Fitting a nanobody to a T9SS sorting domain

The surface that the binder covers is made of strands and neighbouring loops, with leucine, isoleucine and proline lying beside glutamate, lysine and polar amides. It belongs to a T9SS type A sorting domain-containing protein from a Flavobacteriales bacterium. Nothing here is tested in the laboratory: the structures and all effects on binding are computed predictions.

The target sequence is: MQSGVYIYPNPIKENVTIRINNFNGNIQTEVYDLIGHRLQSTNETTFSLQDYAIEIYILKVAYGDKLQEVKVIKQ

The starting nanobody is: QVQLVETGGGLVQPGGSLKLSCAASGSVSGIDLMGWYRQAPGKQRELVATMEGDEPYLSEDSVKGRFTISRDNAKNTVYLQMNSLKPEDTAVYYCNAIIFRGGVERYWGQGTQVTVSS

Modelled complex:
């Protein structure tokens, strides 16, 4: 069972925050649309989706040697 | 592997209605999201509506009460009821299915044309 990446708020209106339990290292996040286009890449734990259309997006979160993809909803 | 087949597109006058269907086949038990996108000439593909289980997620246009998404679990089919159609609804409508199984698997139909014109 792997559950350690928390993304909030969800749904997202502007900013989104990523928190990972039991991890103190750097986090790299890529944001994709459902078509598969990469829309942004950031090493910040809080970043903006302000200009994004109302839709479902995929956050691909890399931390340590792990990678997790999480669905988020922009409103 | 999931295959998606759209039906129900066509030519309709402004104010008319269409009902689109998307039937899924193959490894359908793992589908997490199933719904509809559209792409008008010269524009990016955009979400119209999708379902997670029985929970619908709709675009802003659908919130105005013109479009309704629904599903028939026995047929692995999602439907898009489009009422009060406008010329700006003219687009190719694509069925989409998403599986979250260790990663993201994305499946697309070939699309069905909807044309709203006199």
């Amino acid at each position: 069972m792997q559950s350690g990446v928390y993304i909030y708020p969800n749904p997202i209106k502007e900013n989104v925050t990523i928190r990972i339990n039991n991890f103190n290292g750097n986090i790299q996040t890529e944001v994709y649309d459902l078509i598969g286009h990469r829309l942004q890449s950031t090493n910040e734990t809080t970043f903006s989706l302000q200009d994004y259309a109302i839709e479902i997006y995929i956050l691909k979160v890399a931390y340590g040697d792990k990678l997790q993809e999480v669905k988020v909803i922009k409103q | 592997q999931v295959q998606l087949v759209e039906t129900g597109g066509g030519l309709v006058q402004p104010g008319g209605s269409l009902k689109l269907s998307c039937a899924a086949s193959g490894s359908v038990s793992g589908i997490d999201l199933m719904g509809w996108y559209r792409q008008a000439p010269g524009k990016q593909r955009e979400l119209v509506a999708t379902m997670e289980g029985d929970e619908p997620y709709l675009s802003e246009d659908s919130v105005k009460g013109r479009f309704t998404i629904s599903r028939d679990n026995a047929k692995n089919t999602v439907y898009l009821q489009m009422n009060s159609l406008k010329p700006e609804d003219t687009a190719v409508y694509y069925c989409n299915a998403i599986i979250f199984r260790g990663g993201v698997e994305r499946y697309w139909g070939q699309g069905t044309q909807v044309t709203v014109s006199s």

Numbering runs sequentially along each chain and follows no antibody scheme. All mutations are in the binder, which at the start has no reliably predicted position on the target.

The first mutant, R106E in CDR3, is a poorer predicted binder than the starting design. It reverses a charge, but neither version settles on the target, so contacts cannot explain the difference.

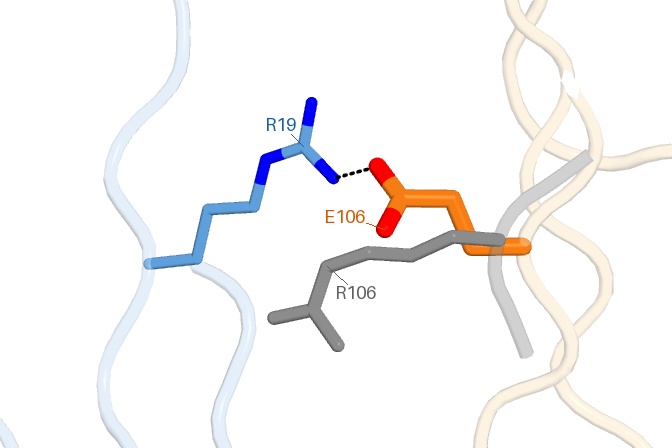
R106E near target R19, with the old binder laid onto the new pose, the old side chain in gray, the new one in orange and target residues in blue. In every panel, a dashed line is a polar contact in that particular model; the description keeps to bonds found in a majority of the models.

Combining R106E with L33Y in CDR1 and F100H in CDR3 is also expected to reduce affinity. The placement remains uncertain, and the three mutations cannot be judged separately.

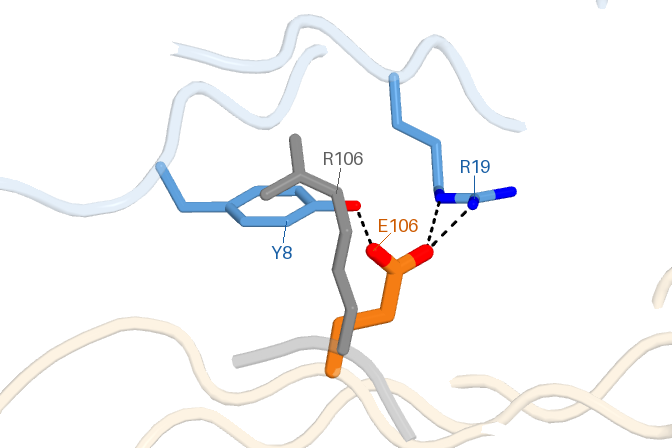
R106E near target Y8 and R19, with the old binder laid onto the new pose.

With R106Q, the design is predicted to bind better. It now takes up a defined position, where the neutral glutamine brushes target L34. So light a touch hardly explains the gain, although glutamine does better here than either charged residue. This mutant becomes the best design so far.

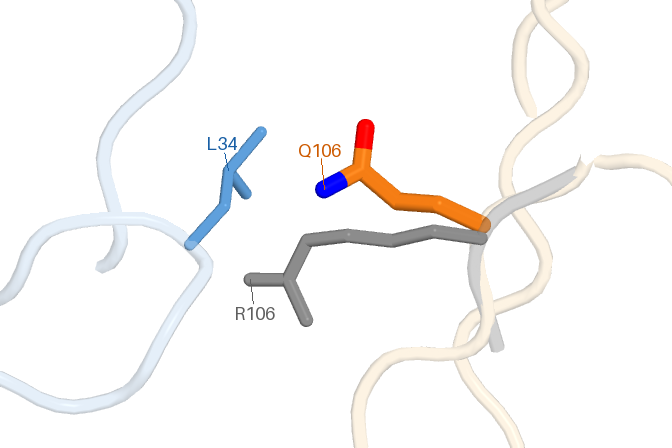
R106Q beside target L34, with the old binder laid onto the new pose.

S59F, in CDR2, makes the modelled interface deteriorate. The serine grazes target I54 and Q75, whereas with phenylalanine the binder loses its dependable placement. A large, rigid ring may be hard to accommodate here.

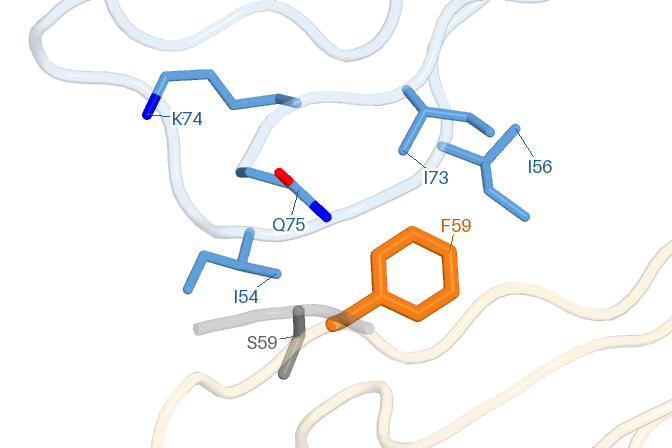
S59F with target I54, I56, I73, K74 and Q75.

L33F, in CDR1, is expected to enhance affinity greatly. The leucine rests against target I56, and the phenylalanine keeps that contact while reaching K71 and I73. Its flat ring probably covers the isoleucines and the hydrocarbon stem of the lysine more fully. F33 is carried forward.

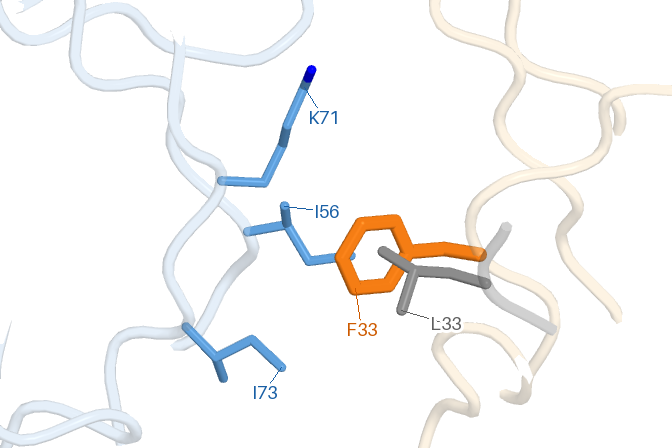
L33F with target I56, K71 and I73.

A mutant carrying G30S and F33L in CDR1 and E52D in CDR2 is predicted to bind worse. Neither glycine nor serine at 30 holds a contact. D52 gains a salt bridge to target K71 that E52 lacks, but L33 touches I56 and K71 without reaching I73, and binder F100 loses target L34. The lost packing plausibly outweighs the new charge pair.

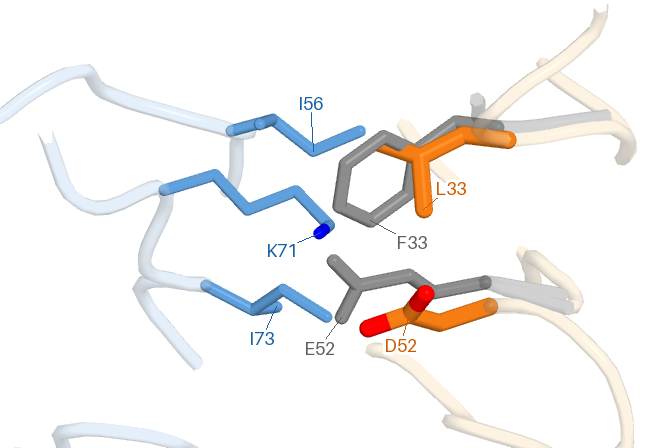
F33L and E52D with target I56, K71 and I73.

F33W gives a far poorer predicted binder. Tryptophan still lies against target I56 and I73 but gives up K71. The larger double ring seems to fit less well, so added hydrophobic area is not enough at this position.

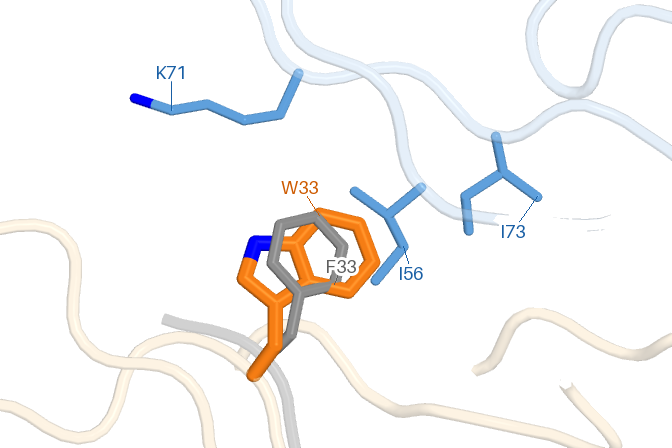
F33W with target I56, K71 and I73.

When F33W is joined by F100I and V104F in CDR3, the modelled interface again deteriorates sharply. Beforehand, F33 covers target I56, K71 and I73, F100 meets L34, I58 and K71, and V104 meets L34. Afterwards the binder cannot be placed reliably. Since F33W alone is already costly, this says little about the other two mutations.

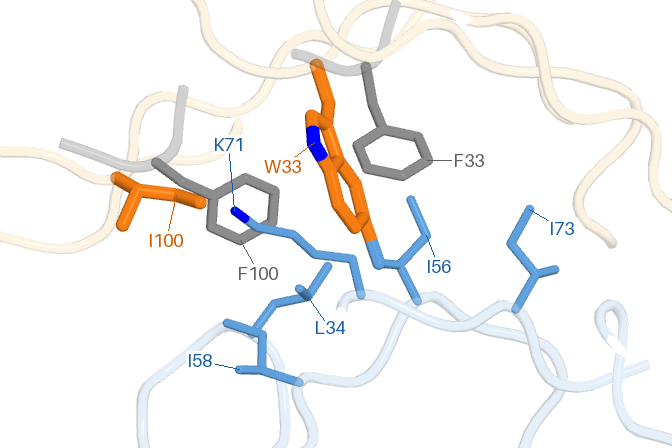
F33W and F100I with target L34, I56, I58, K71 and I73.

E52L is expected to reduce affinity greatly. The glutamate has no lasting contact with the target, yet replacing it with leucine leaves the whole placement uncertain. The contacts do not explain this; perhaps a polar residue here supports the shape of CDR2.

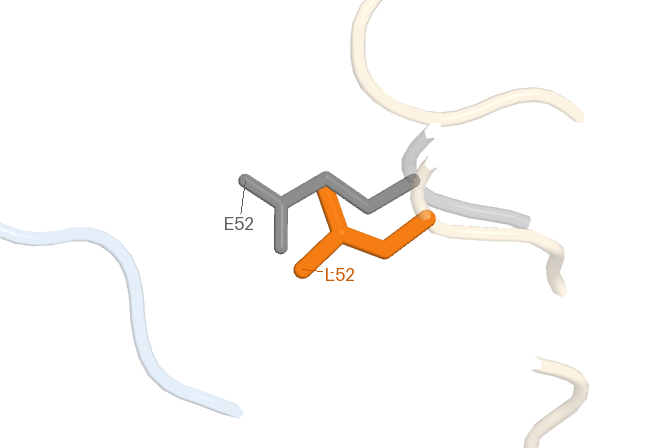
E52L, with no target residue close enough to be drawn.

The modelled interface improves with S59L. Where serine only skims target I54 and Q75, leucine nestles against P11, I54 and I73, although the backbone of binder L58 loses a hydrogen bond to Q75. A branched aliphatic side chain seems to fill this nonpolar spot better than either serine or phenylalanine. L59 joins the best design so far.

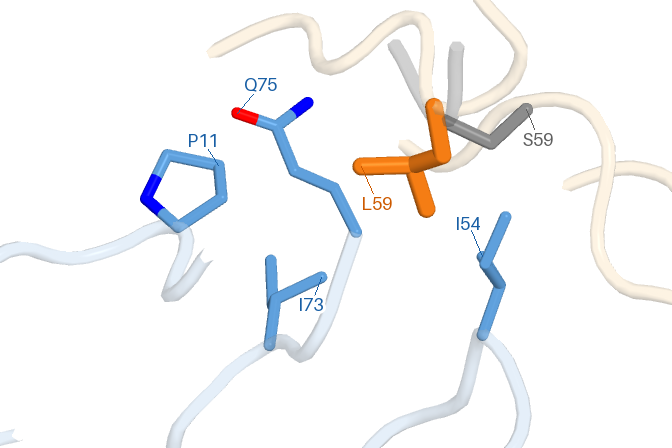
S59L with target P11, I54, I73 and Q75.

D32E, in CDR1, leaves predicted affinity about the same. The aspartate has no regular partner, while glutamate, one carbon longer, forms a salt bridge with target K71. Surface charge pairs often yield little, because both groups give up favorable contact with water. The mutation is not kept at this point.

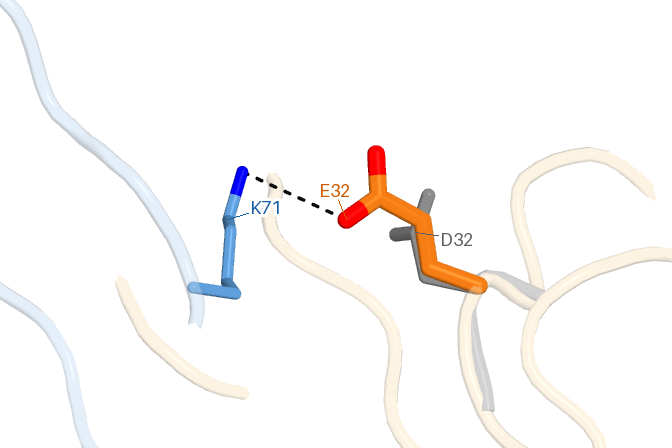
D32E with target K71.

Taken together, D32E, E52D and the CDR2 mutation L58I also make no real difference to predicted binding. E32 pairs with target K71 and lies against it, position 52 holds no contact with either acid, and isoleucine at 58 grazes Q75 as leucine does. The best design so far is unchanged.

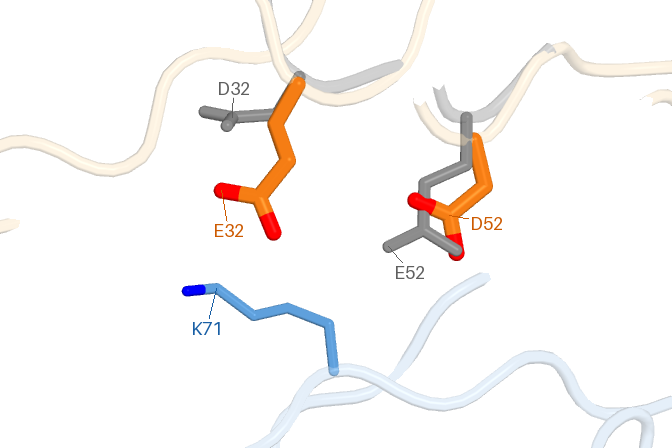
D32E and E52D with target K71.

The mutant with D32E, L59S and Q106R is a poorer predicted binder. E32 again pairs with target K71, R106 keeps the glutamine's contact with L34 while adding a salt bridge to E55, and the backbone of binder L58 regains its hydrogen bond to Q75. However, S59 only brushes I54 and Q75, giving up the leucine's packing against P11, I54 and I73. Two earlier gains are reversed at once, and the added polar contacts apparently fail to compensate.

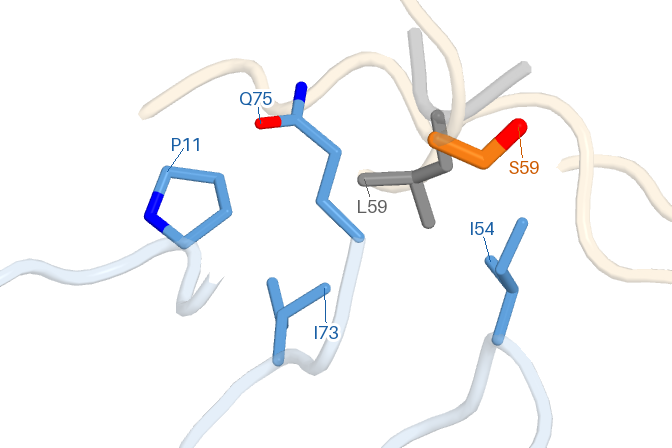
L59S with target P11, I54, I73 and Q75.

With F33I, the design is predicted to bind far worse. Isoleucine retains target I56 but loses K71 and I73, and binder F100 comes away from L34. Leucine, isoleucine and tryptophan all fall short of phenylalanine, which suggests that this site selects for shape as well as hydrophobicity.

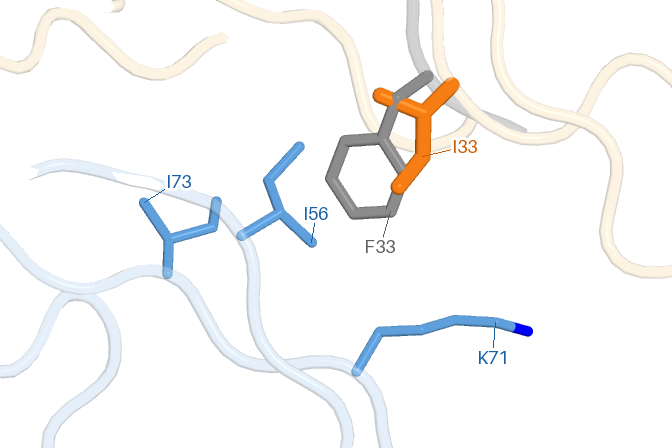
F33I with target I56, K71 and I73.

The combination of D32E and M34I in CDR1 with L58V in CDR2 is expected to enhance affinity. E32 makes its salt bridge to target K71, binder position 34 has no steady contact before or after, and V58 drops the leucine's light touch on Q75. Elsewhere, binder I98 in CDR3 now rests against target L34. D32E alone changes little, so a subtle repositioning of the loops may be involved, but no single mutation can be credited. All three are carried forward.

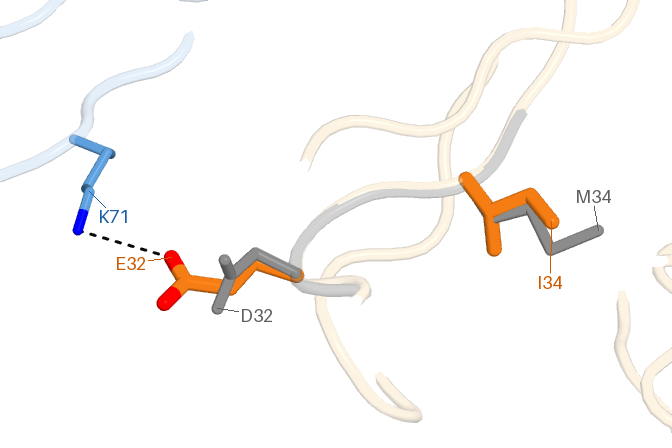
D32E and M34I with target K71.

L59F yields a poorer predicted binder. In the best design so far, leucine meets target P11, I54, I73 and Q75; the ring keeps the others but misses P11. As with S59F, phenylalanine appears to be the wrong shape for this spot.

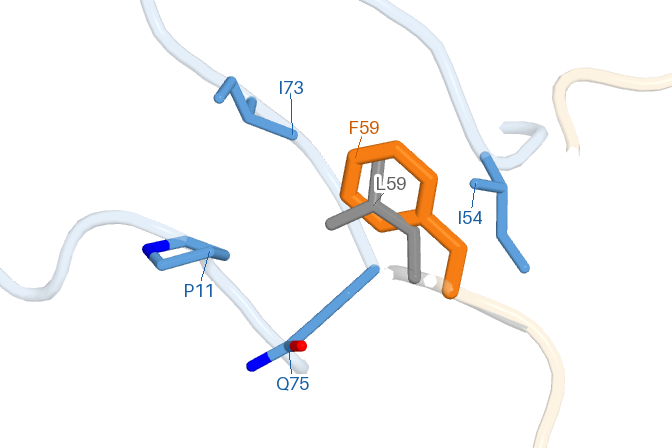
L59F with target P11, I54, I73 and Q75.

V104D, in CDR3, makes the modelled interface deteriorate. Valine lies against target L34, whereas aspartate moves to I58 and K71, pairing with the lysine but approaching the like-charged E69. Binder E32 gains packing against target K71, E52 a hydrogen bond to N10, and I98 a contact with I56. Meanwhile, binder F100 loses L34, I58 and K71. That loss, along with charge repulsion, probably outweighs the gains.

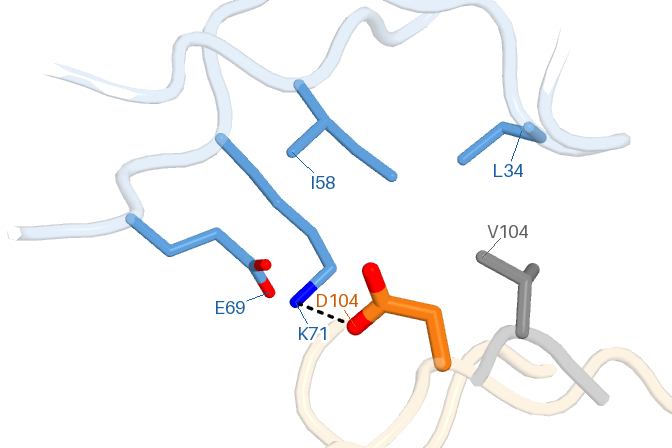
V104D with target L34, I58, E69 and K71.

The best design overall therefore carries D32E, L33F, M34I, L58V, S59L and R106Q. It is predicted to bind far better than the starting design, and its modelled interface is confidently placed.

Its sequence is: QVQLVETGGGLVQPGGSLKLSCAASGSVSGIEFIGWYRQAPGKQRELVATMEGDEPYVLEDSVKGRFTISRDNAKNTVYLQMNSLKPEDTAVYYCNAIIFRGGVEQYWGQGTQVTVSS

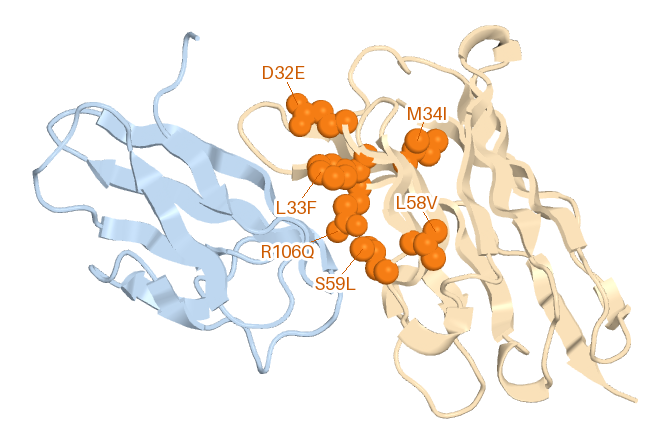
The final complex, with the target in pale blue, the binder in pale orange and side chains that differ from the start as orange spheres.

The predictions favor closely fitted nonpolar side chains on this target. Binder position 33 does best with phenylalanine, spanning target I56, K71 and I73. Position 59 does best with leucine, against target P11, I54, I73 and Q75, with binder Y57 also covering P11 and I73. In CDR3, F100 lies across target L34, I58 and K71, while I98, V104 and the neutral Q106 gather around L34. The framework contributes as well, though it is never varied: binder Y37 hydrogen-bonds to target E55, and L47 rests against I54 and E55.

The predictions argue against tryptophan or smaller aliphatic residues at binder position 33, serine or phenylalanine at 59, leucine in place of the acid at 52, and aspartate at 104, near target E69. A salt bridge such as that from binder E32 to target K71 is accommodated, but offers little predicted gain alone, and mutants that acquire charge pairs while losing nonpolar packing are expected to bind worse.